# Minibinder variants against a Flavobacteriales sialic acid O-acetyltransferase

Target, sialic acid O-acetyltransferase from Flavobacteriales: MIEGTKYIIIGGKGTAVNIAEGIWDAQNNHNAKVEFLGFAFDDEDFGDEINGFPILCKTNSLYEKYKKYKDVKFIFQMNNPLKMPEREALIKSYNIPTEKWGNFIHPSAFISKSVNMGFGNVIFVNCAIHSNVSIGNHCTFLAQTTIGHDTVIKNHVFTATHVCIGSSVNMEKNIFLGQKSAVKNNISIAENSLVGLGANLVKDIKESNKIIVGSPASAKSNIK

Starting minibinder: MSRRERRLLREIERNPGGLSLESRVVLLSFIFGWDEISESDVADFTPEETEELSKIYLEMRAQ

Folding the sequences together gives this model.
């Protein structure tokens, strides 16, 4: 018997809704064996639905309510580039077992057969992930992100749309890459680096907690 | 240039560390190209942090 994956997103705004509609598209336009069930979301001002998808429960009730359904997986999608360590801590605070965190890969994405990844990841429309790439947990690559061969990406890395990550890059955890940013081959990027819109990184980012902007990009300051 | 961005620039000129919450949202949305930033996300910024971000914004605009 072939079982499909059913997704619940922790979130309800912006990217969470876009990914929910992406799961719907995978099911209905690409014949993928997936289904989007709804959101776990705490903001009571949103009522019972978002874009026609139900708000199923509060975030702190999600695991207890759905733990018995072996085909139900969760994805976390509350994204703030200024609070990446806090996002990591919030995800841990749910005490959700690793097997309940799903991966969603949109059918339009190219994923090389040699790619290895953990759990809780989203690889969205028209992404290309090349050979020997390693991806950790709770990463999100939004539309048209490319990742060059042999790149290592740790946990909690988020790319906005149209990001180009080179080959043999090492990305530490909690990195946000803004729209249309680029990362040169063979560089390392420290944890909690916040890469601005259109930034072109051409050298190592050695210090954590920095805002990186410009072309060529440089570390400017950090949020303290 | 939008009305919200003109307001941001005027606020920066007057006091780059003392931006309204709405102007902080506009500022950060520009720097990261990201529109999921709320007023609550930026409420805790100190004047020193806000002034640093204002300088980054001005540098990005000057290119």
């Amino acid at each position: 018997m072939i079982e499909g994956t059913k997704y619940i997103i922790i979130g309800g705004k912006g990217t969470a809704v876009n990914i929910a509609e992406g799961i719907w598209d995978a099911q209905n336009n690409h014949n993928a064996k997936v289904e989007f069930l709804g959101f776990a979301f705490d903001d009571e001002d949103f009522g019972d639905e978002i874009n026609g998808f139900p708000i199923l429960c509060k975030t702190n009730s999600l695991y207890e309510k759905y733990k018995k359904y072996k085909d139900v997986k969760f994805i976390f999608q509350m994204n703030n580039p200024l609070k990446m360590p806090e996002r990591e801590a919030l995800i841990k605070s749910y005490n959700i077992p690793t097997e309940k965190w799903g991966n969603f890969i949109h059918p339009s994405a190219f994923i090389s057969k040699s790619v290895n990844m953990g759990f809780g990841n989203v690889i969205f429309v028209n992404c290309a992930i090349h050979s020997n790439v390693s991806i950790g947990n709770h990463c999100t690559f939004l539309a048209q992100t490319t990742i060059g061969h042999d790149t290592v990406i740790k946990n909690h890395v988020f790319t906005a749309t149209h990001v180009c990550i080179g080959s043999s890059v090492n990305m530490e955890k909690n990195i946000f890459l803004g729209q249309k940013s680029a990362v040169k081959n063979n560089i390392s990027i420290a944890e909690n680096s916040l890469v601005g819109l259109g930034a072109n990184l051409v050298k190592d980012i050695k210090e954590s907690n920095k805002i990186i902007v410009g072309s060529p990009a440089s570390a400017k300051s950090n949020i303290k | 240039m939008s009305r919200r961005e003109r307001r941001l620039l005027r606020e920066i000129e007057r006091n780059p560390g003392g931006l309204s919450l709405e102007s902080r949202v506009v500022l950060l949305s520009f720097i990261f190209g990201w529109d999921e930033i709320s007023e609550s996300d930026v409420a805790d910024f100190t004047p020193e942090e806000t002034e640093e971000l204002s300088k980054i914004y001005l540098e990005m605009r000057a290119q």

All structures and binding effects here were predicted by a model, so experiments might show something different.

## Gly33→Leu/Glu59→Gln

This variant scored far below the starting design. The binder's loop residue Gly33 had grazed target Gln179 and Leu197, while Glu59, in helix 3, had formed a salt bridge with target Lys220. Leucine added bulk and glutamine removed a charge, but the variant could not be placed reliably on the target, and the cause remained open.

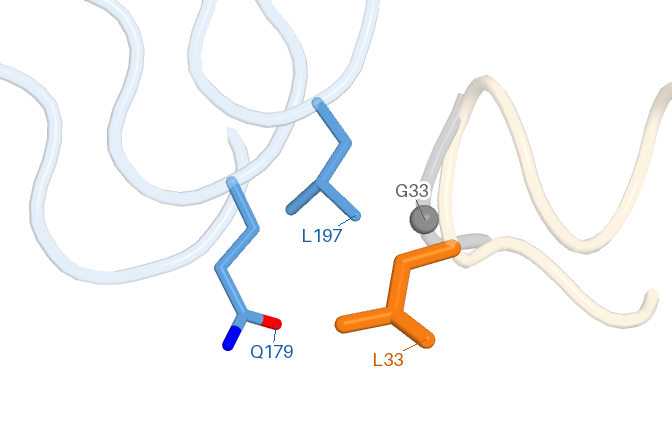
Gly33→Leu, with the old side chain in gray, the new one in orange, and target Gln179 and Leu197 in blue. Here and below, any dashes link polar atoms that lie close in one sampled model; the text counts only contacts that most of the models share.

## Ile31→Thr/Leu53→Met

Predicted binding was essentially unchanged. In helix 2, binder position 31 kept its hydrogen bond to target Leu197, a backbone-to-backbone link that needed no particular side chain. In helix 3, Met53 rested against target Ile211 where leucine had met Ile223, exchanging one hydrophobic partner for another. The starting design remained the running best.

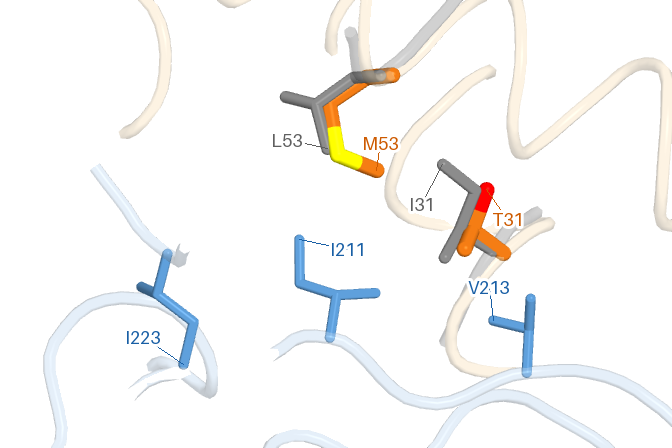
Ile31→Thr/Leu53→Met with target Ile211, Val213 and Ile223.

## Phe45→Val/Ile56→Thr

The pair was predicted to be harmless, without improving on the running best. The binder's loop residue Phe45 had lain against target Leu82 and Ile223, whereas valine only brushed Leu82. In helix 3, Thr56 kept target Val213, lost Ile211 and Lys220, and hydrogen-bonded to Ser221, which may have offset some lost packing.

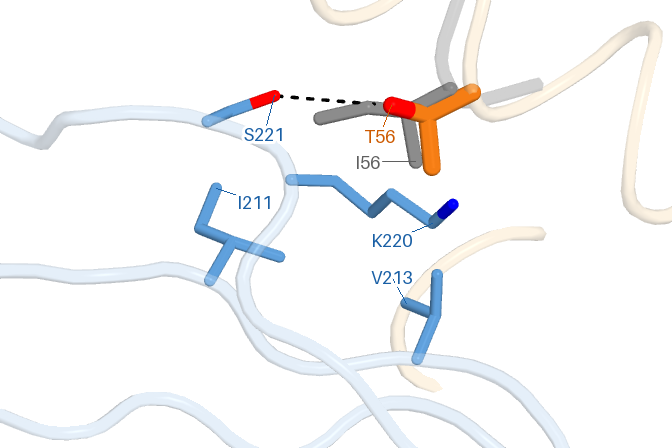
Ile56→Thr with target Ile211, Val213, Lys220 and Ser221.

## Asp41→Gln

This substitution scored level with the running best and was not retained. The binder's loop aspartate had hydrogen-bonded to target Asn80, and glutamine simply leaned against that residue. Binder Asp44 gained a salt bridge with target Lys83, so one polar interaction possibly compensated for another.

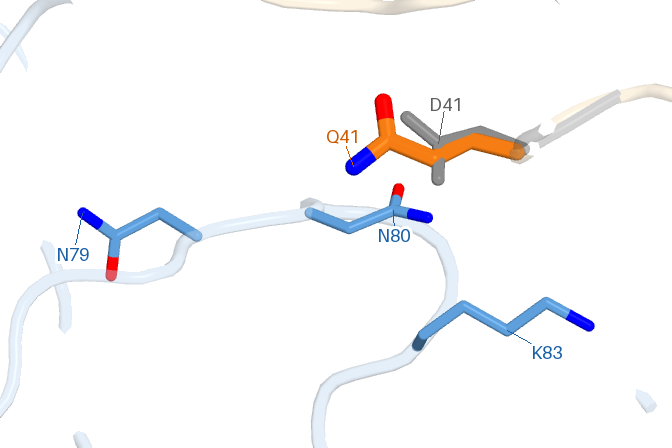
Asp41→Gln with target Asn79, Asn80 and Lys83.

## Gly33→Val/Ile56→Met

Predicted binding was much weaker, and no dependable bound structure emerged. Valine put a branched side chain where binder Gly33 had skimmed target Gln179 and Leu197. Flexible methionine replaced an isoleucine seated against target Ile211, Val213 and Lys220. A second loss involving Gly33 cast suspicion on that position, although either substitution could have contributed.

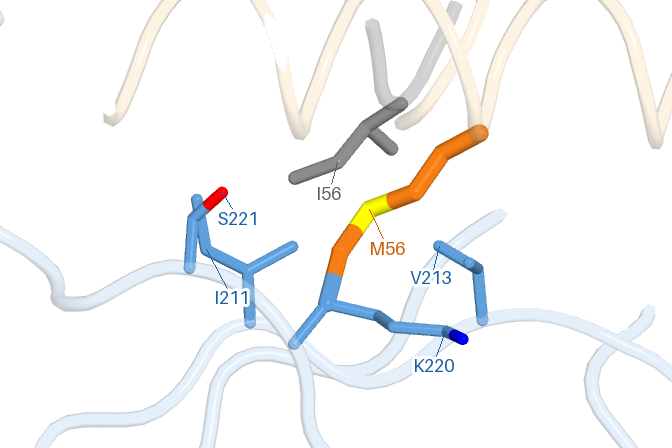
Ile56→Met with target Ile211, Val213, Lys220 and Ser221.

## Phe32→Leu/Gly33→Met

The variant scored below the running best. Binder Phe32, in helix 2, had covered target Pro81, Leu82, Leu194 and Ile211, but the smaller leucine reached only Leu194. Met33 settled against target Gln179 and Leu197, while binder Trp34 lost target Leu142 and Ala160 and gained Asn79. Reduced hydrophobic coverage and a shifted loop were both plausible causes.

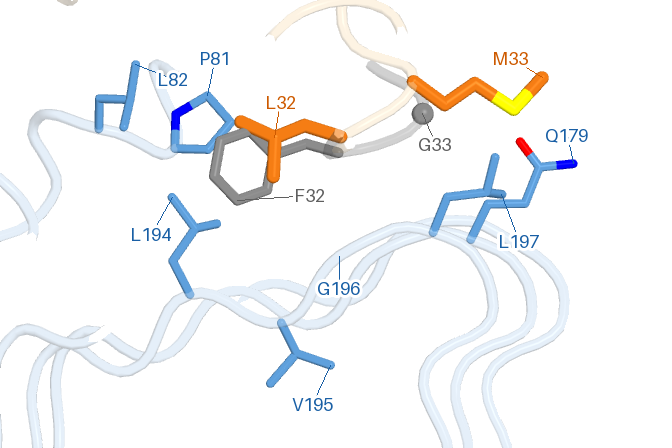
Phe32→Leu/Gly33→Met with target Pro81, Leu82, Gln179, Leu194 and Leu197.

## Ile56→Val

Shortening this helix 3 side chain made no appreciable difference to predicted binding. Valine held on to target Val213 and Lys220 but no longer reached Ile211, and binder Phe45 picked up target Lys224. The contact between position 56 and Ile211 therefore seemed dispensable. The running best kept its isoleucine.

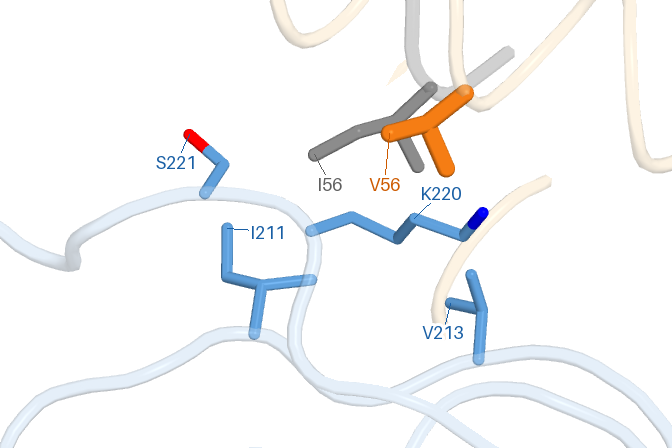
Ile56→Val with target Ile211, Val213, Lys220 and Ser221.

## Gly33→Val/Glu52→Asn

Together these substitutions were predicted to be harmful. Binder Val33 pressed against target Leu197, and the shorter Asn52, in helix 3, largely withdrew from target Ser221. Binder Phe32 moved from target Pro81 toward Val195 and Gly196, while Trp34 and Glu36 lost target Ala160 and Gly14, respectively. This suggested that a side chain at position 33 displaced its neighbours.

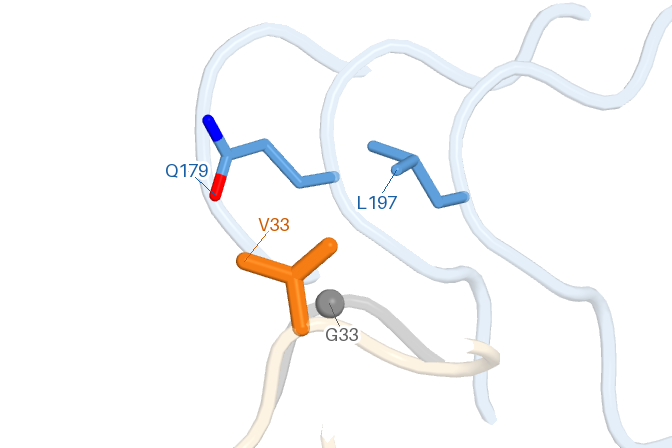
Gly33→Val with target Gln179 and Leu197.

## Gly33→Met/Ile56→Met

The double methionine variant scored far below the running best. Its placement was too uncertain to show what became of the contacts around target Leu197 and Val213. Valine and methionine at binder position 33 each fared worse alongside Met56 than with another partner, hinting that Met56 carried its own cost, though it was never tested alone.

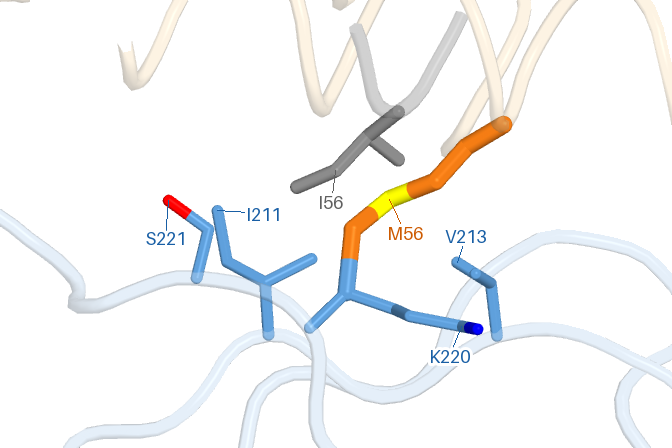
Ile56→Met beside target Ile211, Val213, Lys220 and Ser221.

## Asp41→Ser/Phe45→Leu

Predicted binding was stronger, and both loop substitutions entered the running best. Ser41 gave up aspartate's hydrogen bond to target Asn80, and Leu45 kept target Leu82 while losing Ile223. Elsewhere, binder Phe32 gained target Val195, and Asp44 formed a salt bridge with target Lys83. That bridge had also appeared with Asp41→Gln to no net benefit, so the contacts did not fully explain the gain, and neither substitution could be credited alone.

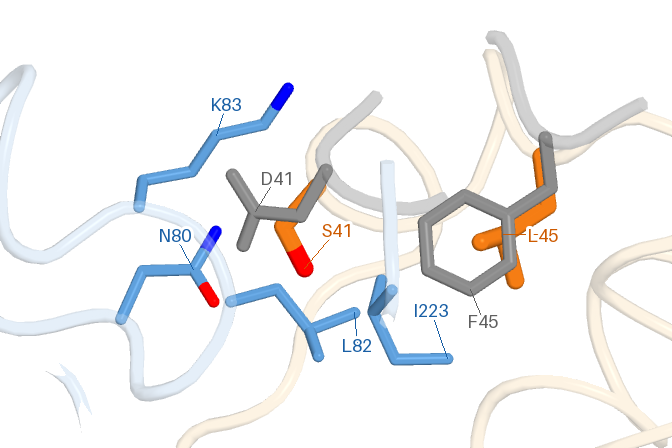
Asp41→Ser/Phe45→Leu with target Asn80, Leu82, Lys83 and Ile223.

## Glu36→Asp

This single substitution was predicted to be helpful and was carried forward. The binder's loop aspartate preserved glutamate's hydrogen bonds to the backbone and side chain of target Thr15 and its contact with Gly14, though it packed less against Thr15. Binder Trp34 traded target Leu142 for Asn79. Being one methylene shorter, aspartate may have made the same bonds with less flexibility to lose.

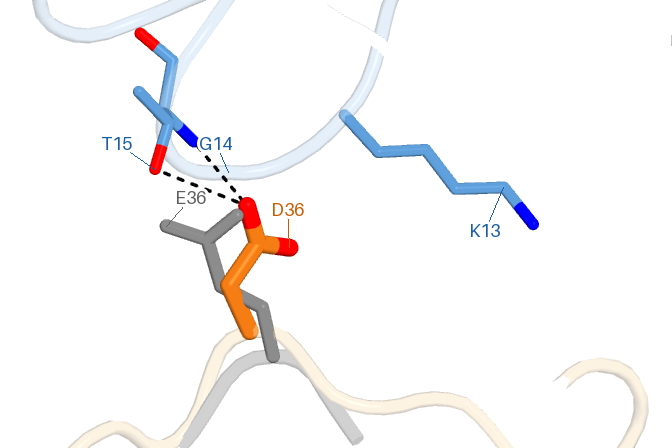
Glu36→Asp with target Lys13, Gly14 and Thr15.

## Asp36→Trp/Leu45→Ile

Against the new running best, predicted binding was far weaker. Trp36 still touched target Gly14, but the hydrogen bonds to Thr15 were gone. Ile45 sat against target Leu82, which leucine only grazed in the running best, and binder Glu52 lost target Ser221. Replacing a small hydrogen-bond acceptor with a bulky ring seemed the likelier cause, although it was not isolated.

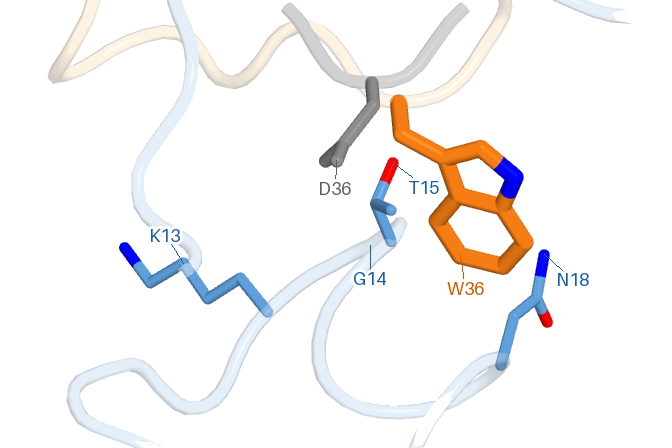
Asp36→Trp with target Lys13, Gly14, Thr15 and Asn18.

## Phe32→Arg

Arginine was predicted to be very harmful, leaving no trustworthy model of the complex. In the running best, binder Phe32 had nestled among target Pro81, Leu82, Phe176, Leu194 and Val195, with its backbone hydrogen-bonded to that of Gln179. This nonpolar patch probably could not repay the cost of stripping water from a charged group.

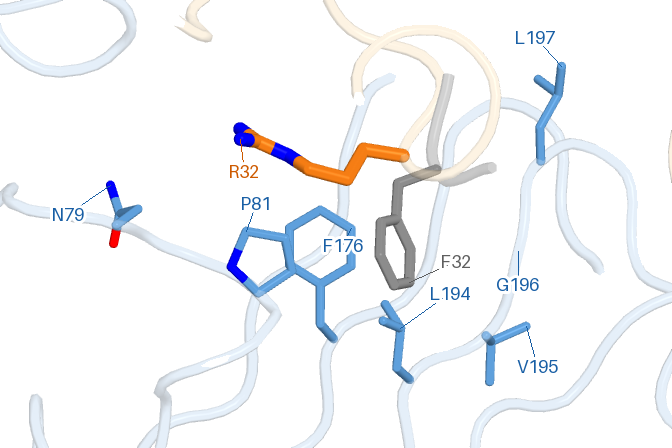
Phe32→Arg with target Pro81, Phe176, Leu194 and Val195.

## Leu28→Val/Trp34→Phe

This variant scored above the running best and replaced it. In helix 2, Val28 touched target Leu82 as leucine had. In the loop, Phe34 retained target Asn79, Pro81, Phe158 and Phe176, giving up Ala160. Binder Phe32, Asp36 and Ile37 gained packing against target Ile211, Thr15 and Pro81, respectively. The smaller side chains may have let their neighbours settle closer, though their separate effects were unknown.

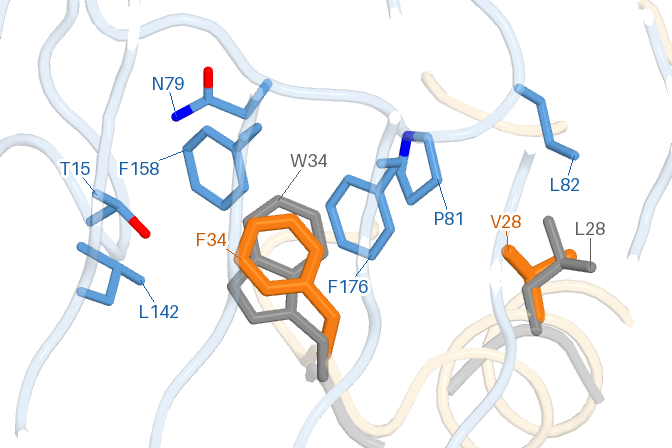
Leu28→Val/Trp34→Phe with target Asn79, Pro81, Leu82, Phe158 and Phe176.

## Gly33→Thr/Ser38→Gln

These loop substitutions left predicted binding much weaker. Thr33 lay against target Gln179 and Leu197, and Gln38 against target Lys13, where the old residues had made only glancing contact. However, binder Phe32 lost its backbone hydrogen bond to Gln179. The added contacts may thus have reflected crowding, consistent with the other Gly33 variants.

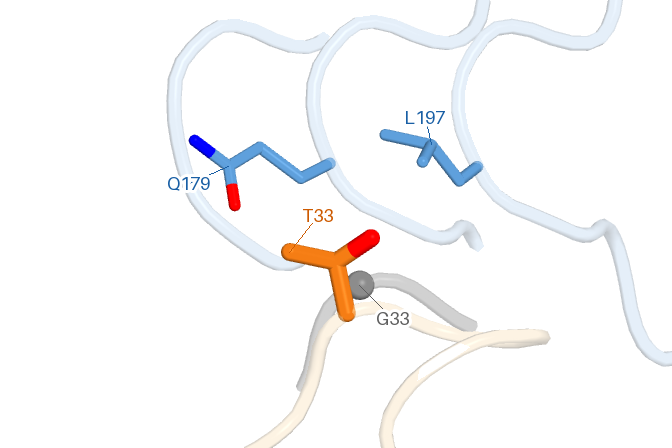
Gly33→Thr with target Gln179 and Leu197.

## The final design and what the target wants

The best design combined Leu28→Val/Trp34→Phe/Glu36→Asp/Asp41→Ser/Phe45→Leu. It scored far above the start, and its interface was predicted with confidence.

Final minibinder: MSRRERRLLREIERNPGGLSLESRVVLVSFIFGFDDISESSVADLTPEETEELSKIYLEMRAQ

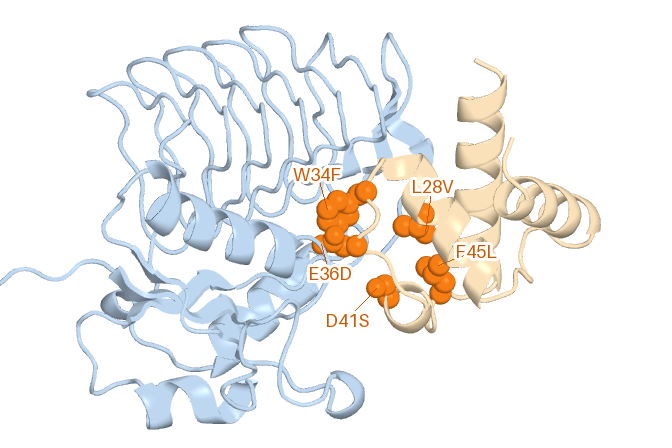
The whole final complex, with the target in pale blue, the binder in pale orange, and side chains that differ from the start as orange spheres.

The predictions favored an aromatic centre on the binder: Phe32 on the hydrophobic patch around target Pro81, Leu82 and Leu194, and Phe34 against target Phe158 and Phe176. Beside it, they favored a short carboxylate at position 36, hydrogen-bonded to target Thr15. Aliphatic residues at binder positions 28 and 45 suited target Leu82, and a small serine at 41 accompanied the salt bridge from Asp44 to target Lys83.

Helix 3 covered target Ile211, Val213 and Ile223 with hydrophobic side chains at positions 53, 56 and 60, while binder Glu59 paired with target Lys220. This region tolerated methionine at 53 and valine or threonine at 56.

The predictions also favored keeping Gly33, since every variant that replaced it scored lower, although each carried a second substitution. They argued against arginine at 32 and, less directly, against tryptophan at 36 and methionine at 56.